# Mutating an antibody Fv against a Bifidobacterium HTH domain-containing protein

Target, an HTH domain-containing protein from Bifidobacterium: MRREFTPDEISYLRGLWAVSNVTPTRIIYSDEFKRYFLREHGKGRGVTEIFRNAGLPVPIIGRKRIERCAARWVRPDHCRHQRASSTSHPQQPVEERA

Starting Fv, numbered sequentially along each chain: VH: EVKLVESGGDLVKPGGSLKLSCAASGFTFSLSSMSWVRQTPDKRLEWVATIYGLENVTYYPDSVKGRFTISRDNAKNTLYLQIDSLKSEDTAIYFCARRGSTTGMDYWGQGTSVTVSS VL: DIVMTQSPATLSVTPGDRVSLSCRASQTVSDRLHWYQQKSHESPRLLIKFASTLESGIPSRFSGSGSGSDFTLSINSVEPEDVGVYYCQNDSGSRLTFGGGTKLEIK

Co-folded model of the target and the binder:
Amino acid sequence: MRREFTPDEISYLRGLWAVSNVTPTRIIYSDEFKRYFLREHGKGRGVTEIFRNAGLPVPIIGRKRIERCAARWVRPDHCRHQRASSTSHPQQPVEERA
Amino acid sequence: EVKLVESGGDLVKPGGSLKLSCAASGFTFSLSSMSWVRQTPDKRLEWVATIYGLENVTYYPDSVKGRFTISRDNAKNTLYLQIDSLKSEDTAIYFCARRGSTTGMDYWGQGTSVTVSS
Amino acid sequence: DIVMTQSPATLSVTPGDRVSLSCRASQTVSDRLHWYQQKSHESPRLLIKFASTLESGIPSRFSGSGSGSDFTLSINSVEPEDVGVYYCQNDSGSRLTFGGGTKLEIK
């Protein structure tokens, strides 16, 4: 089970421009950060780099959490993607480039 | 109790350099994000630098970018602002401010005065 | 950068008056807008965070409202100790900007 954020970690996170709110178990990111993320990710920057450059402490938050968060923002409605697929909307290709 | 005490302000010629210090006490400095804000003679406030506590990520407005450098020494509980290539428009009172456990700048120092004049 | 415009520049009032100070942003800042008070020969003091939340220790006669790009600081019954300059501050991105200030004076 992931450890809860300590009060000091909550205090630090709450002061970041990228964070709208934080609880011991969850970070609510700002709309400004979501827009910033999509812009930088669209330029090809990695998820960890984008988070770190906004002051978000990846070792404390956890890589799996930021990866899940990023996946949701790139594809904001997985159920909509499934509905689009059943209406013959082609799935966007996943590309891996070295 | 939170205390922030700035020092290092002085009279400097254009093109000169100065290093400001802010001694912090009464809180966990290493986890606190800090900013420098200046007040020009016309009483306008202008943000000039931010440094985050954990990641040491820094931000500057375009007006000072490349000339100002914010840094911190967590072992000494001290925030710094190196100001290079000084211009007359850099004349101001420079405040150290904390973004501690709440958003906004909830504690401000008394300020240190910088005057750029020939 | 987001330009913050405050009006009026100066407001002269009588103790007991209800007053409103305006702050407008050149683009949306959501609720990431803070208000500061600076009395003569003092450093700024945080009054209101996130547009409408009073900072601890601030009198209840102060209130904030608005979201997006239009914000208001209200004092429902001005007291002589409220003399000073009031600044709004945008906190919606990595770059912070202040309004030009509104000077509150007692007649």

All structures were modeled and all binding outcomes predicted from those models, not measured.

## Round 1: VH S33R

The starting design served as the current lead. VH S33, in CDR-H1, only grazed target Y12 and L16. Replacing it with arginine was predicted to impair binding severely. No reliable pose emerged, possibly because a long, charged side chain could not fit beside these hydrophobic residues.

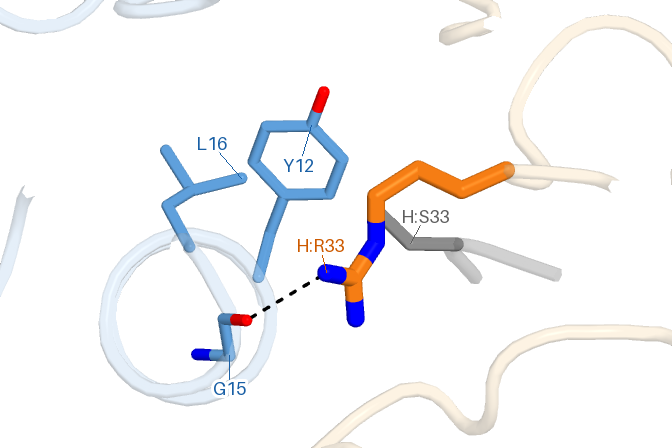
VH S33R near target Y12, G15 and L16, with the old side chain gray, the new one orange and target residues blue. Here and below, any dashes link polar atoms that lie close in one sampled model; the text follows the consensus of the predictions, so the two can differ.

## Round 2: VH V57N/Y59M

In CDR-H2, VH V57 packed against target N53 and G55, while VH Y59 lay against target W17 and hydrogen-bonded to it and to the N53 backbone. V57N/Y59M gave a weaker predicted binder, which was set aside.

VH N57 bonded to the target N53 backbone and still touched G55, but VH M59 kept only the W17 packing. New hydrogen bonds formed elsewhere, while VH Y52 lost its bond to the target W17 backbone. A looser hold on W17 may have been responsible, though neither mutation was tested alone.

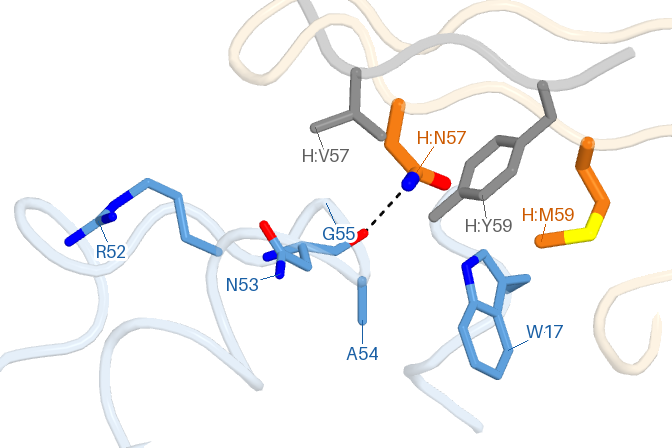
VH V57N/Y59M with target W17, N53 and G55.

## Round 3: VH L31P/VL R32V

VH L31 rested on target D8. VL R32, in CDR-L1, packed against target W17 and hydrogen-bonded to the backbone of L16 and V19. Set against the current lead, the double mutant was far inferior in predicted binding. It had no dependable pose. Valine cannot make arginine's side-chain hydrogen bonds and proline may have distorted CDR-H1, so either could have contributed.

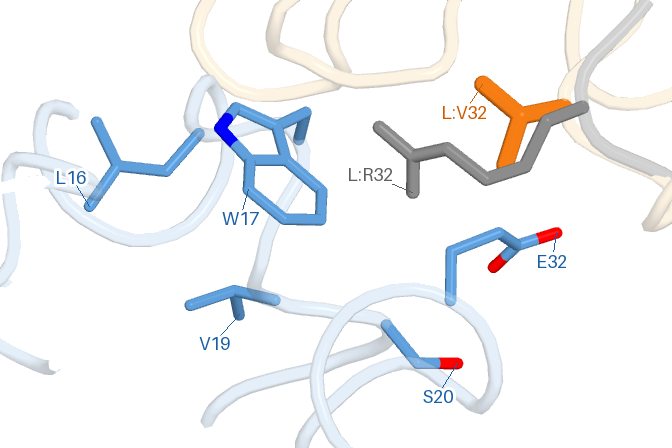
VL R32V laid onto the earlier design's pose, near target L16, W17 and V19.

## Round 4: VH L31H/VL S92T

VH L31 contacted target D8, and VL S92, in CDR-L3, brushed target E32. Changing them to histidine and threonine had essentially no net effect on predicted binding, and the current lead stayed. VH H31 only skimmed target Y12, and VL T92 made no lasting contact. The original contacts therefore seemed peripheral, although a new bond from the VH E55 backbone to target Y12 may have offset losses.

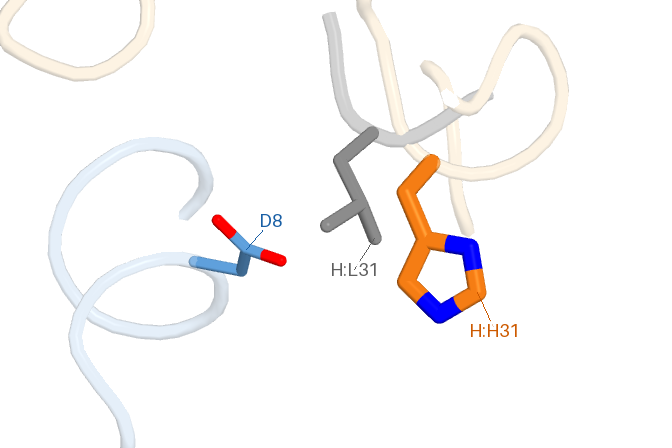
VH L31H beside target D8.

## Round 5: VH Y52F

VH Y52, in CDR-H2, packed against target Y12, L16, W17, A54 and G55 and hydrogen-bonded to the W17 backbone. Y52F yielded a poorer predicted binder. Phenylalanine retained only the L16 contact, suggesting that the tyrosine hydroxyl both supplied a bond and held the ring against the surrounding residues.

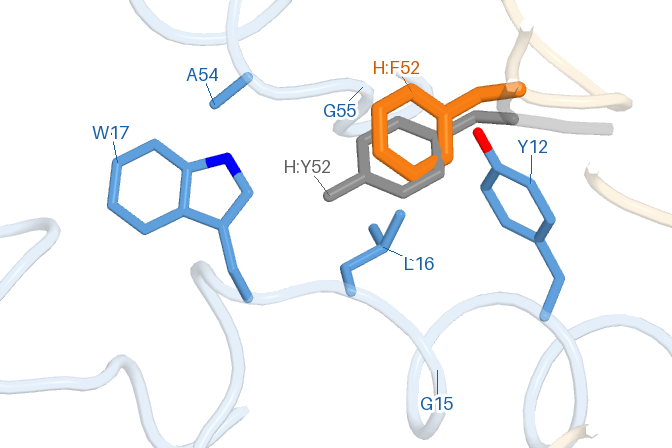
VH Y52F among target Y12, L16, W17, A54 and G55.

## Round 6: VH V57H

VH V57 lay against target N53 and G55. Compared with the current lead, V57H was predicted to bind far less well. The model found no convincing pose. Because glycine has no side chain, this position approached the target backbone and probably lacked room for an imidazole ring.

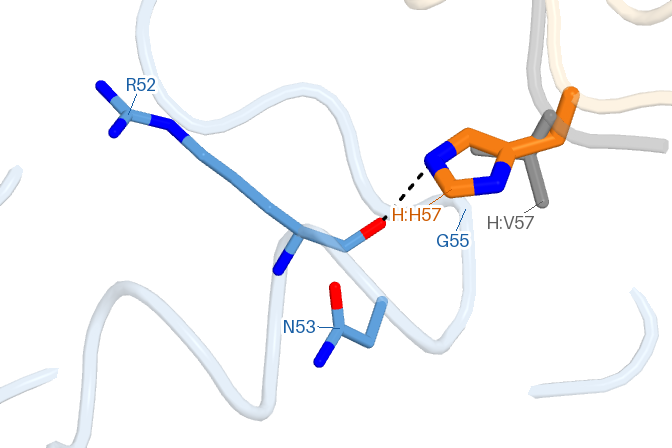
VH V57H near target R52, N53 and G55.

## Round 7: VH Y52R

VH Y52, which spanned target Y12, L16, W17, A54 and G55, was changed to arginine. A large impairment of binding was predicted. The complex could not be modeled reliably, plausibly because a flexible, charged group was a poor substitute for an aromatic ring on this largely nonpolar patch.

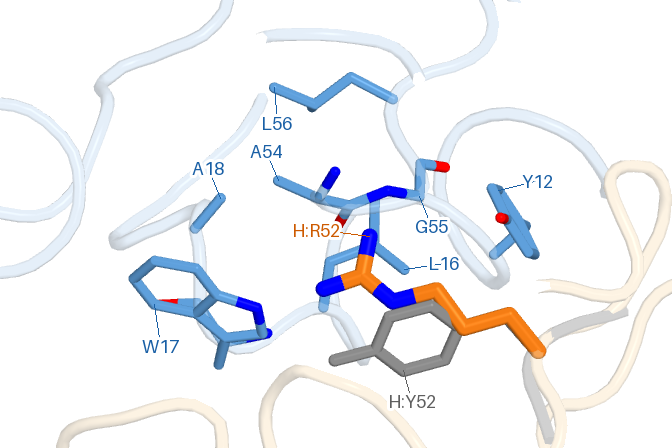
VH Y52R laid onto the earlier design's pose, among target Y12, L16, W17 and G55.

## Round 8: VL D91R

VL D91, in CDR-L3, had no persistent contact with the target. D91R produced a much better predicted binder and became the current lead.

The arginine packed against target W17. Across the interface, the backbones of VH G53 and L54 gained hydrogen bonds to target Y12, and VH L54 reached target I60, while VH Y52 and Y59 shed some contacts. Arginine's reach and its ability to form cation–π interactions with tryptophan may explain the gain, together with the resettling of CDR-H2.

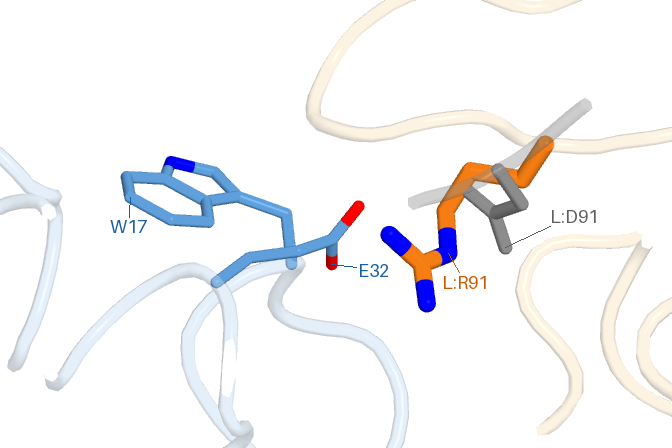
VL D91R with target W17 and E32.

## Round 9: VH E55G

In the current lead, VH E55 of CDR-H2 packed against target G55 and P57. The E55G variant proved inferior in predicted binding. Glycine made no steady contact, so the cost probably came from lost packing and perhaps a more flexible loop.

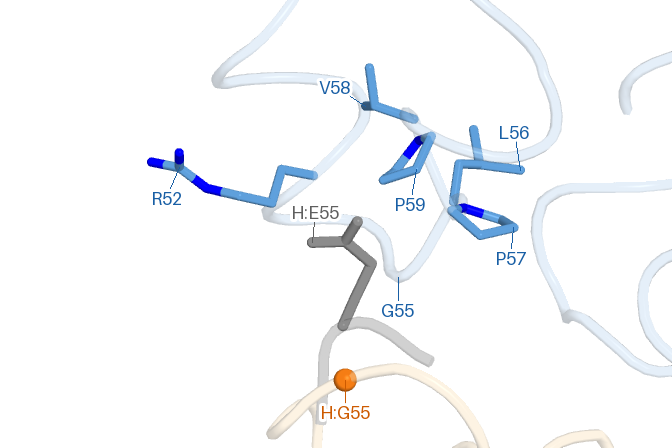
VH E55G near target R52, G55 and P57.

## Round 10: VL G93W

VL G93, in CDR-L3, made only glancing contact with target W17 and E32. Introducing tryptophan left predicted binding about unchanged, and the mutation was not kept. The indole packed against target W17, E32 and Y36. The position evidently had room, but the contacts did not explain why no benefit followed.

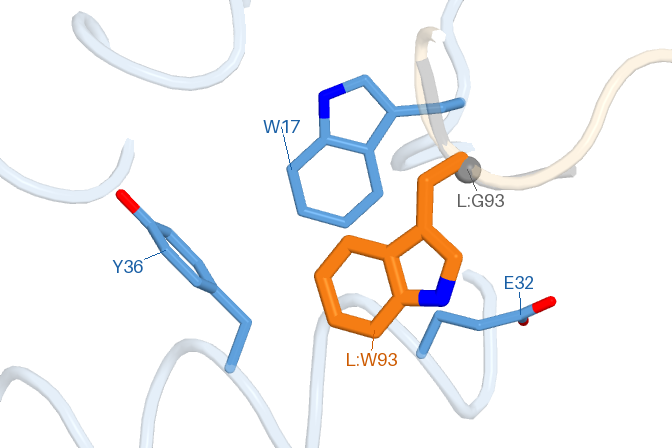
VL G93W with target W17, E32 and Y36.

## Round 11: VH L31F/G53Q

VH L31 now only grazed target D8 and Y12, and the VH G53 backbone hydrogen-bonded to Y12. L31F/G53Q gave a much weaker predicted binder, with no trustworthy pose. Glutamine may have crowded the close backbone approach that glycine allowed, but the bulkier phenylalanine could also have interfered.

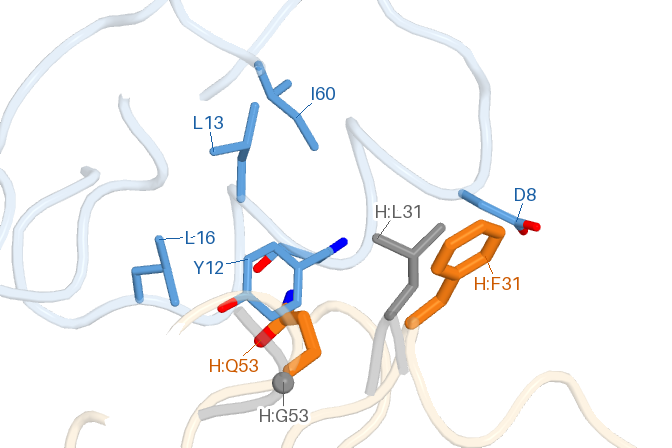
VH L31F/G53Q laid onto the earlier design's pose, near target D8, Y12 and L16.

## Round 12: VH Y52D

In the current lead, VH Y52 packed against target L16, W17 and G55 and still bonded to the W17 backbone. Against that design, Y52D was far inferior in predicted binding. Aspartate only brushed target Y12, L16, A54 and G55, and new packing of VH L31 on Y12 did not compensate. All three replacements suggested that this site needed both the ring and its hydroxyl.

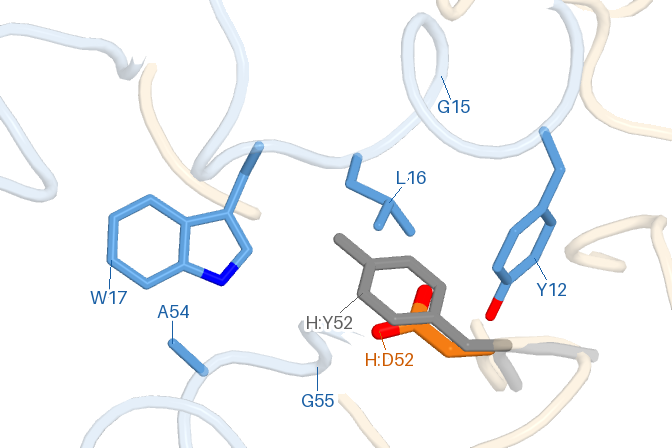
VH Y52D among target Y12, L16, W17 and G55.

## Round 13: VL S94L

VL S94, in CDR-L3, touched target W17 only lightly in the current lead. Mutation to leucine was predicted to weaken binding sharply. Leucine did pack against W17, so the contacts offered no explanation. A branched, nonpolar side chain may have suited this part of the loop poorly.

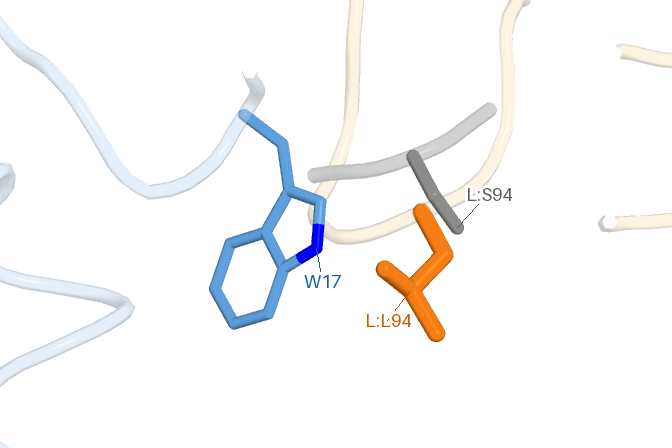
VL S94L beside target W17.

## Round 14: VH E55W

VH E55 rested against target G55 and P57. E55W made a far worse predicted binder.

Tryptophan covered target G55, L56, P57 and P59 and hydrogen-bonded to the L56 backbone, and VH Y52 and Y59 each regained a contact. However, VH G53 and L54 lost their backbone bonds to target Y12, and VH L54 left target I60. The large ring probably displaced CDR-H2 from the arrangement reached in round 8.

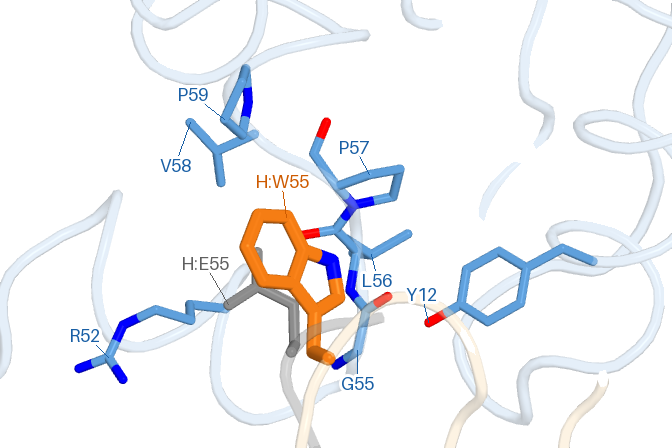
VH E55W with target Y12, G55, L56, P57 and P59.

## Round 15: VH Y59F

VH Y59 both packed against and hydrogen-bonded to target W17. In predicted binding, Y59F was roughly indistinguishable from the current lead, which was retained. Phenylalanine kept the packing, but the pose shifted: VL R91 came off target W17, and VL R32 lost a bond to the target S20 backbone. This hydroxyl appeared more dispensable than that of VH Y52, although the shift complicated the comparison.

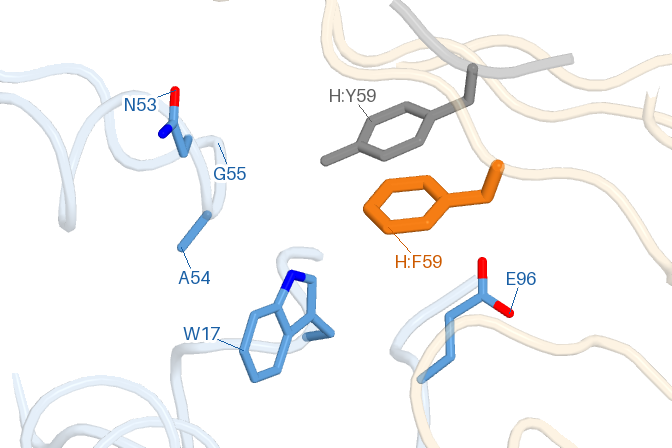
VH Y59F near target W17 and N53.

## Round 16: VH R99Y/VL S94N

In the current lead, VH R99 of CDR-H3 only skimmed target G15, and VL S94 only skimmed target W17. The pair of mutations was predicted to enhance binding and was carried forward.

VH Y99 packed on target G15 and hydrogen-bonded to its backbone, VL N94 packed against target W17, and VH L54 lost contact with target I60. Tyrosine may have suited the flat surface at glycine, and polar asparagine may have fitted where leucine had not. Their separate contributions remained unresolved.

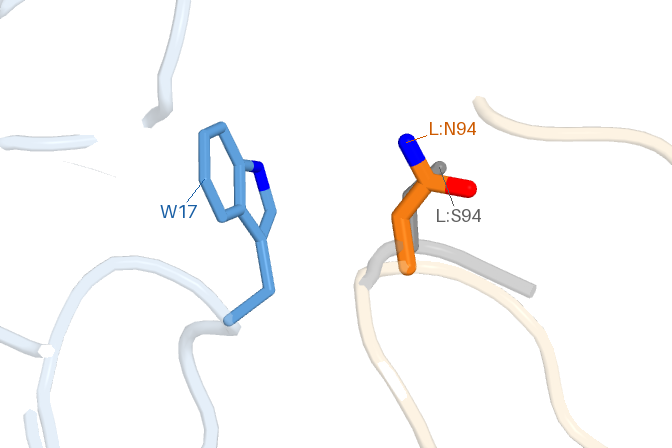
VL S94N beside target W17.

## The best design and what the target favored

The best design carried VH R99Y and VL D91R/S94N. It had a confidently modeled interface and was predicted to bind far better than the starting Fv.

Final sequence: VH: EVKLVESGGDLVKPGGSLKLSCAASGFTFSLSSMSWVRQTPDKRLEWVATIYGLENVTYYPDSVKGRFTISRDNAKNTLYLQIDSLKSEDTAIYFCARYGSTTGMDYWGQGTSVTVSS VL: DIVMTQSPATLSVTPGDRVSLSCRASQTVSDRLHWYQQKSHESPRLLIKFASTLESGIPSRFSGSGSGSDFTLSINSVEPEDVGVYYCQNRSGNRLTFGGGTKLEIK

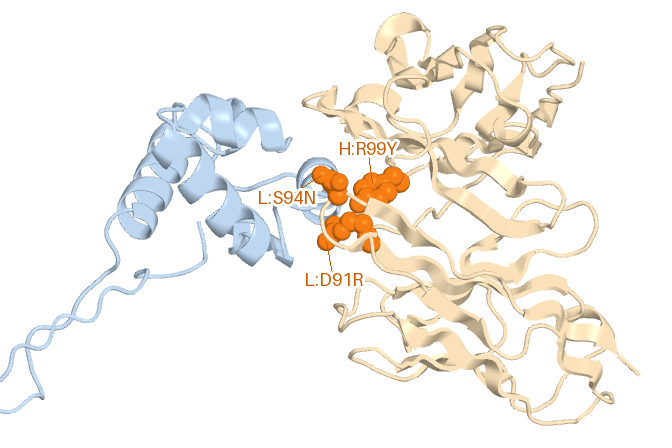
The whole final complex, with the target pale blue, the binder pale orange and side chains that differ from the start as orange spheres.

The predictions favored surrounding target W17 and hydrogen-bonding to the nearby backbone. Tyrosine at VH 52 did both and outperformed every replacement tried. Arginine at VL 91 gave the clearest single gain, and in the final model it packed on target W17 and bonded to the G15 and L16 backbone. An aromatic ring at VH 59 and asparagine at VL 94 also lay against W17, while VL R32 bonded to the target S20 backbone. Tyrosine at VH 99, tested only together with VL N94, covered target G15.

Along the target G55–P57 loop, the models preferred a compact valine at VH 57 and glutamate at VH 55, which formed a salt bridge with target R52 in the final complex. They also favored keeping the CDR-H2 backbone close to target Y12.

The predictions argued against arginine at VH 33, charge at VH 52, histidine at VH 57, glycine or tryptophan at VH 55, and leucine at VL 94. Added bulk brought no predicted benefit merely by touching more of the target.